# Fitting a minibinder to a shrimp perlucin-like protein

How can a binder hold a surface made mostly of loops, where greasy side chains lie among charges and exposed backbone? It has to cover the nonpolar parts without depriving the polar groups of partners. That is the problem at this site on a perlucin-like protein from Penaeus.

The target sequence, possibly one domain of the protein: MRPLLLPLSLCLLLLCCGSDGEQFYIGDRVIKLLTEKGSWDQMSIACRREGGHMIKIDSADLMHDLVNILKNNVWDKANYWIGATNVGHESVFRWHDGSKVKMGTPFWGIRRGGQEPNGNLETCVFMDKSNFMYWADALCSDNFGVLCELPG

The starting minibinder, of 92 residues: MSDKTKKIRVTIPLTDELKAFPNDEYEKDHAEHLQDFLERKSGGPVEAEVVAEDDFFSDIFKGVPEDKAEELAEELSDLLQQEGVTVEVIDE

A model of the two together, with the target as the first chain:
């Protein structure tokens, strides 16, 4: 026999905060945002523990809907790793599945006098809270959350 | 359904970082992503042309239904919140 639900105030606490992050849907894709911070490699492991992988953002529709969801839920106040890096790829950014990132994608950040990527030789890609969640590259050892894609 | 169409022009500043990329590959990828977006949202074919200048380049999308052009330009502006990028509806 399962215990009855706790008083309403405790139920609200259970509804507000999951240690697992926030899960949402874009079309038939299942996405989970994890707010615990770690290196790109640590967050890649975290996504695999969720049964998925770090997100591949491969269309304007996906990017548009994703950014709107982040903004509408006020989740755009943290940086999130995504599934692209040039580490071990001779400066070519690749997704987790080995496919190349199209560098002309309109998702790289543009700001005063600069355009992303603009980091050092070996970097990882993240959604940048300081630039409307557009992409930037950073040292893969930096500590950010992550966007995972889970199986549907 | 209106047969009249409008153009949408997206203008992107050319920064030092952007000028370092192979221009035709970057500009083609950029135009293709936005062309696909516009075709899905408009429900019909959209023709893309890239015009490069010294300090900016433009994606020009032709054949956008007149009755959807302002809405689609607003959606592109929401998608393209990068500094210095502009989106405008212009006449065919």
């Amino acid at each position: 026999m399962r215990p009855l639900l706790l008083p309403l105030s405790l139920c609200l606490l259970l509804l507000c905060c999951g240690s697992d992050g926030e899960q949402f849907y874009i079309g038939d894709r299942v996405i989970k945002l994890l707010t615990e911070k770690g290196s790109w490699d640590q967050m890649s492991i975290a996504c695999r523990r969720e049964g998925g992988h770090m997100i591949k953002i491969d269309s304007a529709d996906l990017m548009h809907d994703l950014v709107n969801i982040l903004k509408n839920n006020v989740w755009d106040k943290a940086n999130y790793w995504i599934g692209a890096t040039n580490v071990g790829h001779e400066s070519v950014f690749r997704w987790h599945d080995g496919s190349k990132v199209k560098m002309g994608t309109p998702f790289w950040g543009i700001r005063r006098g600069g355009q992303e990527p603009n980091g050092n030789l070996e970097t990882c890609v993240f959604m940048d809270k300081s630039n409307f969640m557009y992409w930037a590259d950073a040292l893969c050892s930096d500590n950010f959350g992550v966007l995972c894609e889970l199986p549907g | 359904m209106s047969d009249k169409t409008k153009k949408i022009r997206v203008t992107i500043p050319l920064t030092d970082e952007l000028k370092a990329f192979p221009n035709d590959e970057y500009e083609k990828d950029h135009a293709e992503h936005l062309q696909d977006f516009l075709e899905r949202k408009s429900g019909g074919p959209v023709e893309a042309e890239v015009v490069a200048e010294d300090d900016f380049f433009s994606d020009i999308f032709k054949g956008v239904p007149e009755d959807k052009a302002e809405e689609l330009a607003e959606e592109l502006s929401d998608l393209l919140q990068q500094e210095g990028v502009t989106v405008e509806v212009i006449d065919e």

All structures and outcomes here are computed by a structure prediction model, and none has been confirmed by experiment. Each variant is built on the current lead and compared with it, and replacements always refer to the binder. The first lead is the starting design, which the model cannot place reliably on the target.

## The binder's helices and neighbouring loops

What happens with L18K in the first helix and F21M in the following loop? Neither original residue has an assignable contact. The pair is predicted to be neutral and is not kept. Placement stays uncertain, so no contact explains the result.

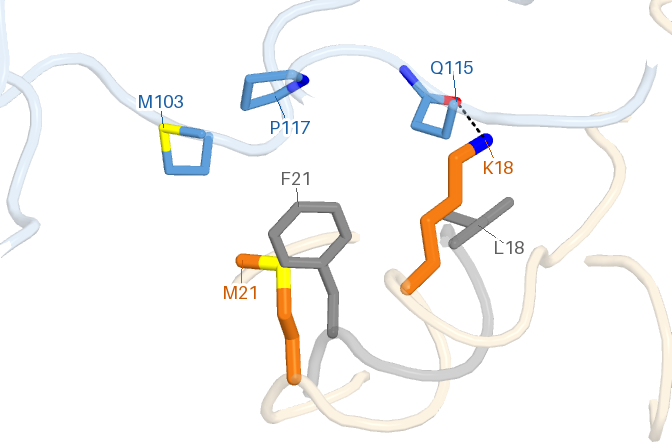
L18K and F21M, with old side chains gray, new ones orange, and target Met103, Gln115 and Pro117 blue. Dashes in these pictures mark polar contacts in a single prediction; the description keeps to bonds found in a majority of the models.

How do two tryptophans fare, D29W in the second helix and L79W in the third? The partners of the old aspartate and leucine are unknown. This variant is a poorer predicted binder, with no dependable interface. The large rings may be hard to accommodate, though neither can be blamed alone.

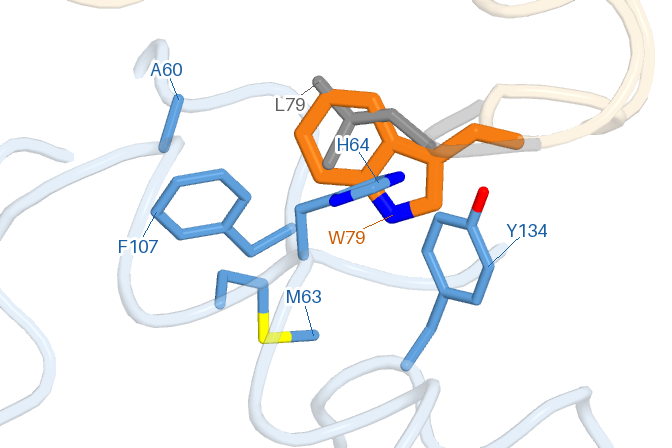
L79W with target Ala60, His64, Phe107 and Tyr134.

What does L80Y do just beyond the third helix? With no known contact for the leucine, the replacement is expected to hurt. The tyrosine cannot be placed either, but its wider ring and hydroxyl might disturb local packing.

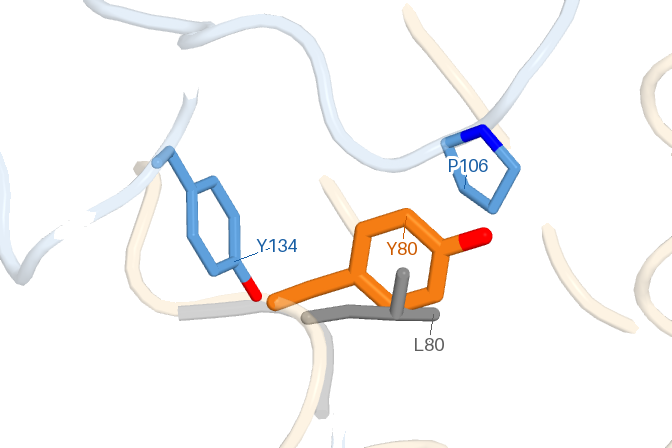
L80Y with target Pro106 and Tyr134.

What if D29L and H30L make the second helix greasier? Both remove polar groups whose partners are undetermined. By the model, the variant is less likely to bind, and it yields no trustworthy contacts to say why.

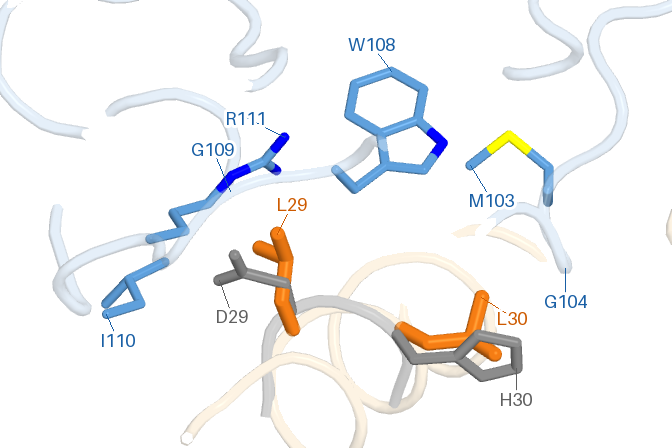
D29L and H30L with target Met103, Gly104, Trp108 and Ile110, the old binder overlaid on the new pose.

How does the third helix respond to E75H with L79A? A negative charge and some nonpolar bulk are removed, neither with an established partner. The combination is predicted to be deleterious. Lost leucine packing is one possible cause, but the interface is unresolved.

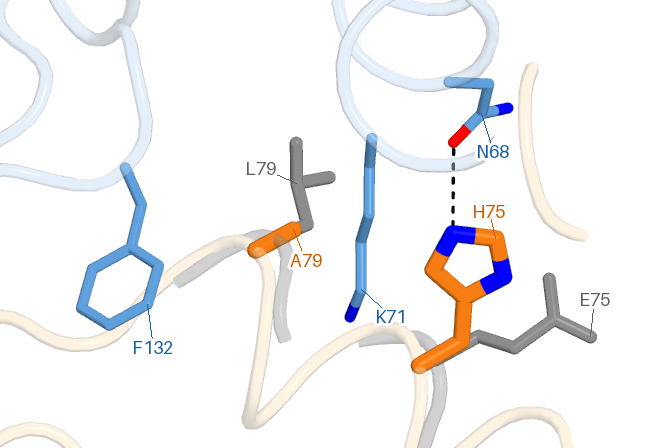
E75H and L79A with target Asn68, Lys71 and Phe132, the old binder overlaid on the new pose.

Does E17D, in the first helix, make a difference? What the glutamate touches is unclear. Predicted binding stays about the same, and the replacement is set aside. No contacts emerge, though a shorter side chain with the same charge is chemically a mild change.

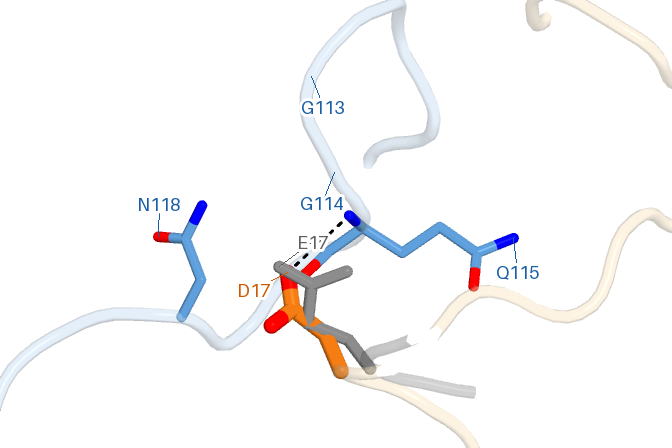
E17D with target Gly113, Gly114, Gln115 and Asn118.

What comes of R40Y in the second helix? The arginine, its partner unknown, gives way to an uncharged ring. The result is a poorer predicted binder. The positive charge may matter, but the complex is too uncertain to show it.

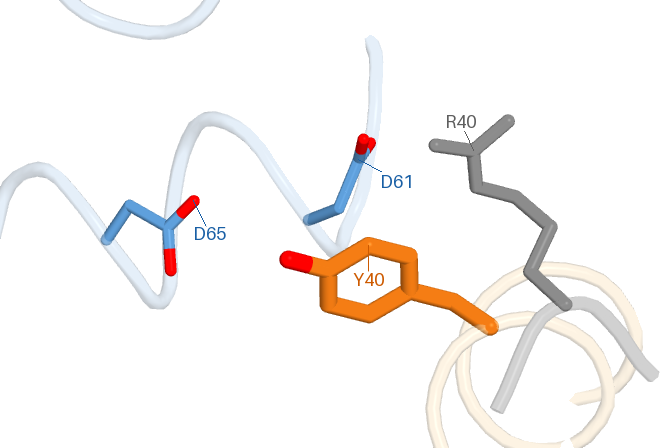
R40Y with target Asp61 and Asp65.

What about H30R in the second helix, with Q82F in the loop after the third? Neither old side chain can be located against the target. Together the replacements are expected to hurt, and without a credible interface their effects remain unexplained.

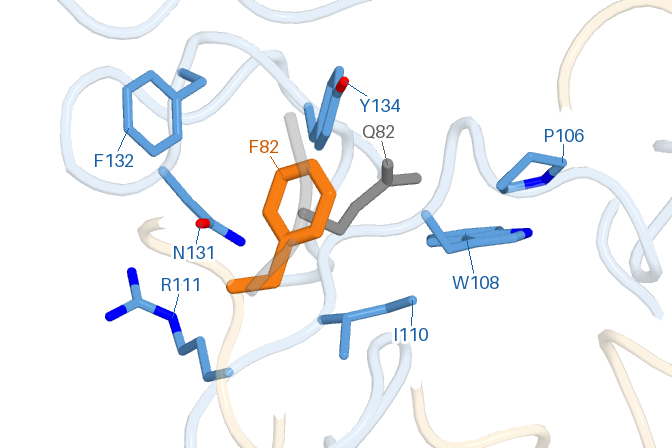
Q82F with target Pro106, Trp108, Ile110 and Tyr134.

Where do Y26F and D29R take the second helix? One removes a hydroxyl and the other reverses a charge, at positions with undefined contacts. The model makes this variant less likely to bind. Either original polar group could be useful, but no reliable structure distinguishes them.

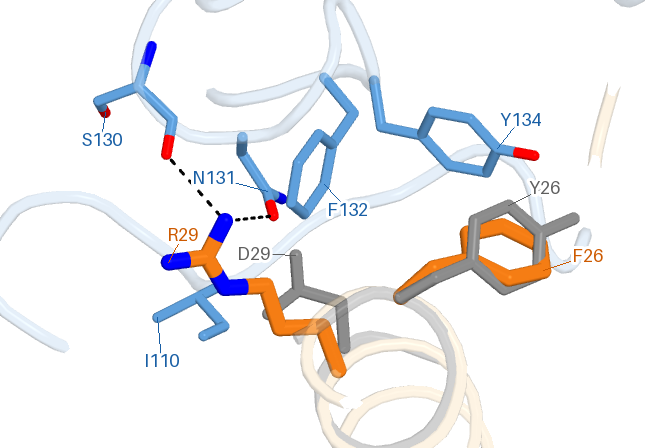
Y26F and D29R with target Ile110, Phe132 and Tyr134, the old binder overlaid on the new pose.

How does R40F fare alongside the loop replacement Q81M? The arginine and glutamine have no identifiable partners. The pair is predicted to be deleterious, with placement still unsettled. Like R40Y, it fits a need for arginine's charge, although Q81M may contribute.

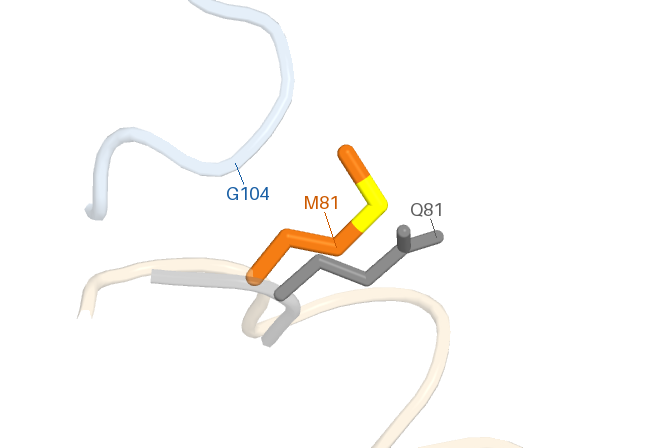
Q81M with target Gly104, the old binder overlaid on the new pose.

What does Q82M do alone? It exchanges an amide of unknown role for a nonpolar chain of similar length, and it is expected to hurt. New contacts cannot be read, but both variants with a hydrophobic residue here lose ground, suggesting that glutamine's hydrogen bonding matters.

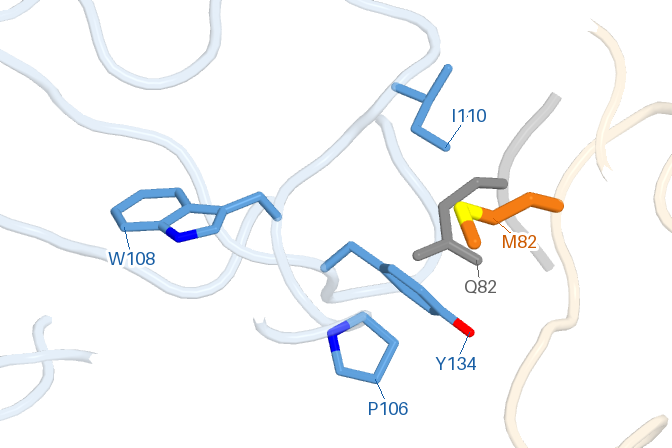
Q82M with target Pro106, Trp108, Ile110 and Tyr134.

What if D78N removes a charge from the third helix? The aspartate's contacts are uncertain. The replacement is predicted to be neutral, so the starting design remains the current lead. No interface is resolved, but asparagine's similar size and polarity may account for the tolerance.

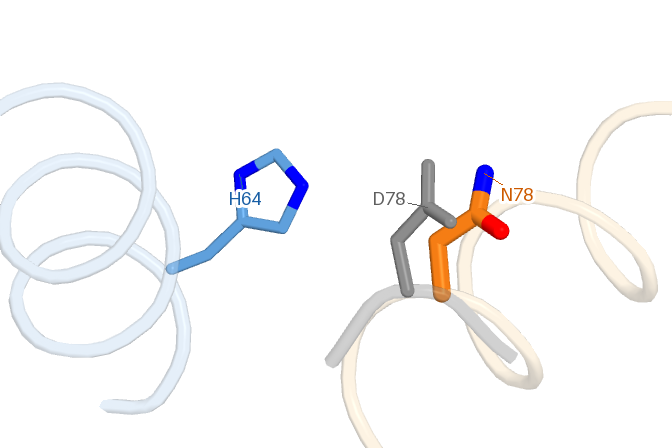
D78N with target His64.

## The middle of the second helix and the end of the third

What follows from H33F in the second helix? The histidine has no assignable partner. This variant is a better predicted binder and becomes the current lead. The model now places the binder, with its Phe33 nestled against target Asp58, Ser59, Lys102, Thr105, Pro106 and Phe107. A nonpolar ring probably suits the proline, the phenylalanine and the lysine's hydrocarbon stem better than histidine, whose nitrogens need hydrogen bond partners when buried.

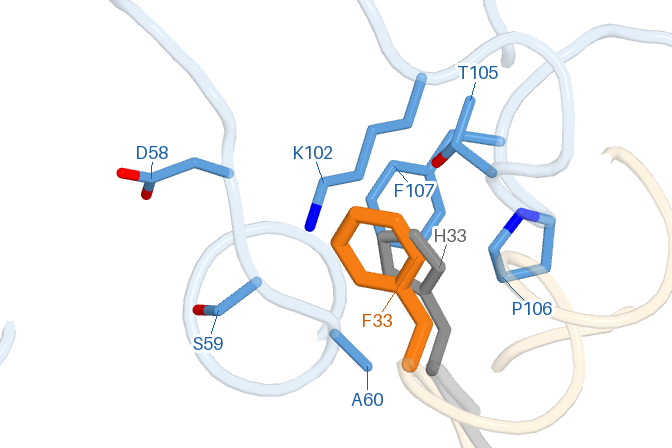
H33F with target Asp58, Ser59, Lys102, Thr105, Pro106 and Phe107.

How does D78L affect this lead? The binder's Asp78 only grazes target His64 and Tyr134. Replacing it is predicted to be deleterious, so aspartate stays. The leucine makes no lasting target contact and may simply be exposed to water. Since asparagine is tolerated in the starting design, polarity seems more important here than charge.

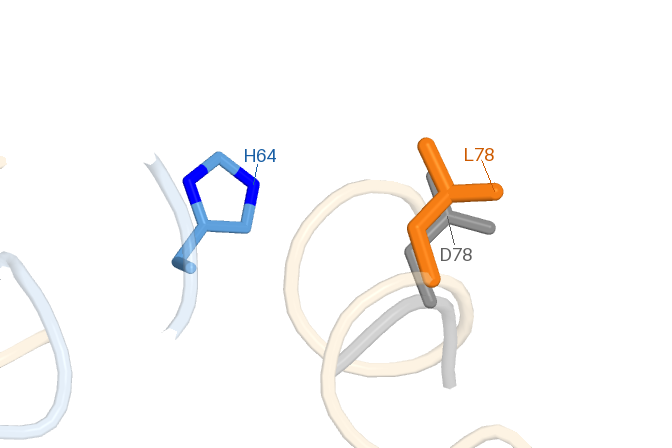
D78L with target His64.

## The edges near target Gln115, His64 and Ile110

What is the effect of T15P with E75L? The binder's Thr15, in a loop, hydrogen bonds to target Gln115, while its Glu75 brushes target His64. The pair is expected to help greatly, and both replacements join the current lead.

On the binder, Pro15 now rests against target Gln115, Leu75 still only skims target His64, and the unchanged Gln81 gains packing against target Tyr134. Proline may stiffen the loop, and leucine may help settle the third helix, but their contributions cannot be separated.

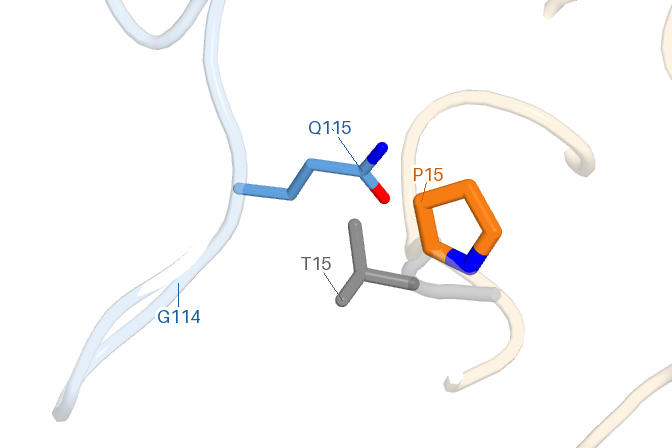
T15P with target Gly114 and Gln115.

What do I12T in the first strand and D16Y in the first helix do together? The binder's Ile12 lightly contacts target Ile110, and its Asp16 has no consistent partner. The pair is predicted to be beneficial and is carried forward.

The threonine keeps the same faint contact, and the tyrosine finds no regular partner. The binder's Phe33 regains the packing against target Asp58 seen when it was introduced. These contacts do little to explain the gain, which may be indirect.

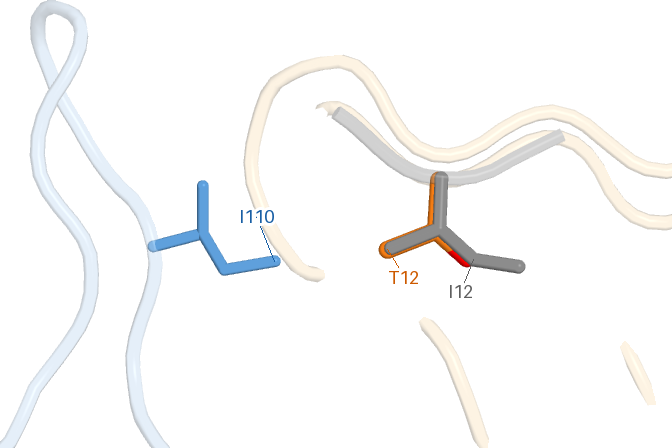
I12T with target Ile110.

## The whole interface

The best design overall carries I12T, T15P, D16Y, H33F and E75L. It is a far better predicted binder than the start, with a confidently modelled interface.

Its sequence: MSDKTKKIRVTTPLPYELKAFPNDEYEKDHAEFLQDFLERKSGGPVEAEVVAEDDFFSDIFKGVPEDKAEELAELLSDLLQQEGVTVEVIDE

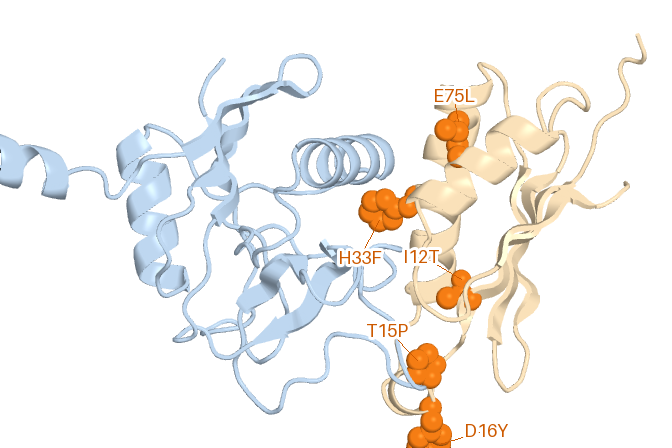
The final complex, with the target pale blue, the binder pale orange, and side chains that differ from the start as orange spheres.

What does this target want from a binder? The predictions favor a largely aromatic face on the second helix, centred on Phe33, the only replacement that helps when tested alone. Around it, binder Tyr26, His30 and Leu34 cover target Met103, Gly104 and Pro106, while binder Phe37 lies against target Ala60, Asp61 and His64. At the edge, binder Pro13 and Pro15 meet target Ile110 and Gln115, respectively.

They also favor keeping a polar border. Binder Arg40 and Lys41 form salt bridges with target Asp61, and binder Tyr26 and Asp78 hydrogen bond to target Gln115 and His64, respectively. Binder Gln82 bonds to the backbone of target Pro106 and Trp108, and binder Glu83 to that of target Ile110 and Arg112. Backbone hydrogen bonds also link binder Leu79 and Gln81 to target Tyr134.

The predictions argue against hydrophobic or aromatic replacements at binder positions 40, 78 and 82, and against tyrosine at 80. Binder Tyr26, Asp29, His30, Leu79 and Gln81 also seem best retained, though that evidence comes only from paired replacements. Added nonpolar surface is most clearly favored where target Pro106 and Phe107 can receive it.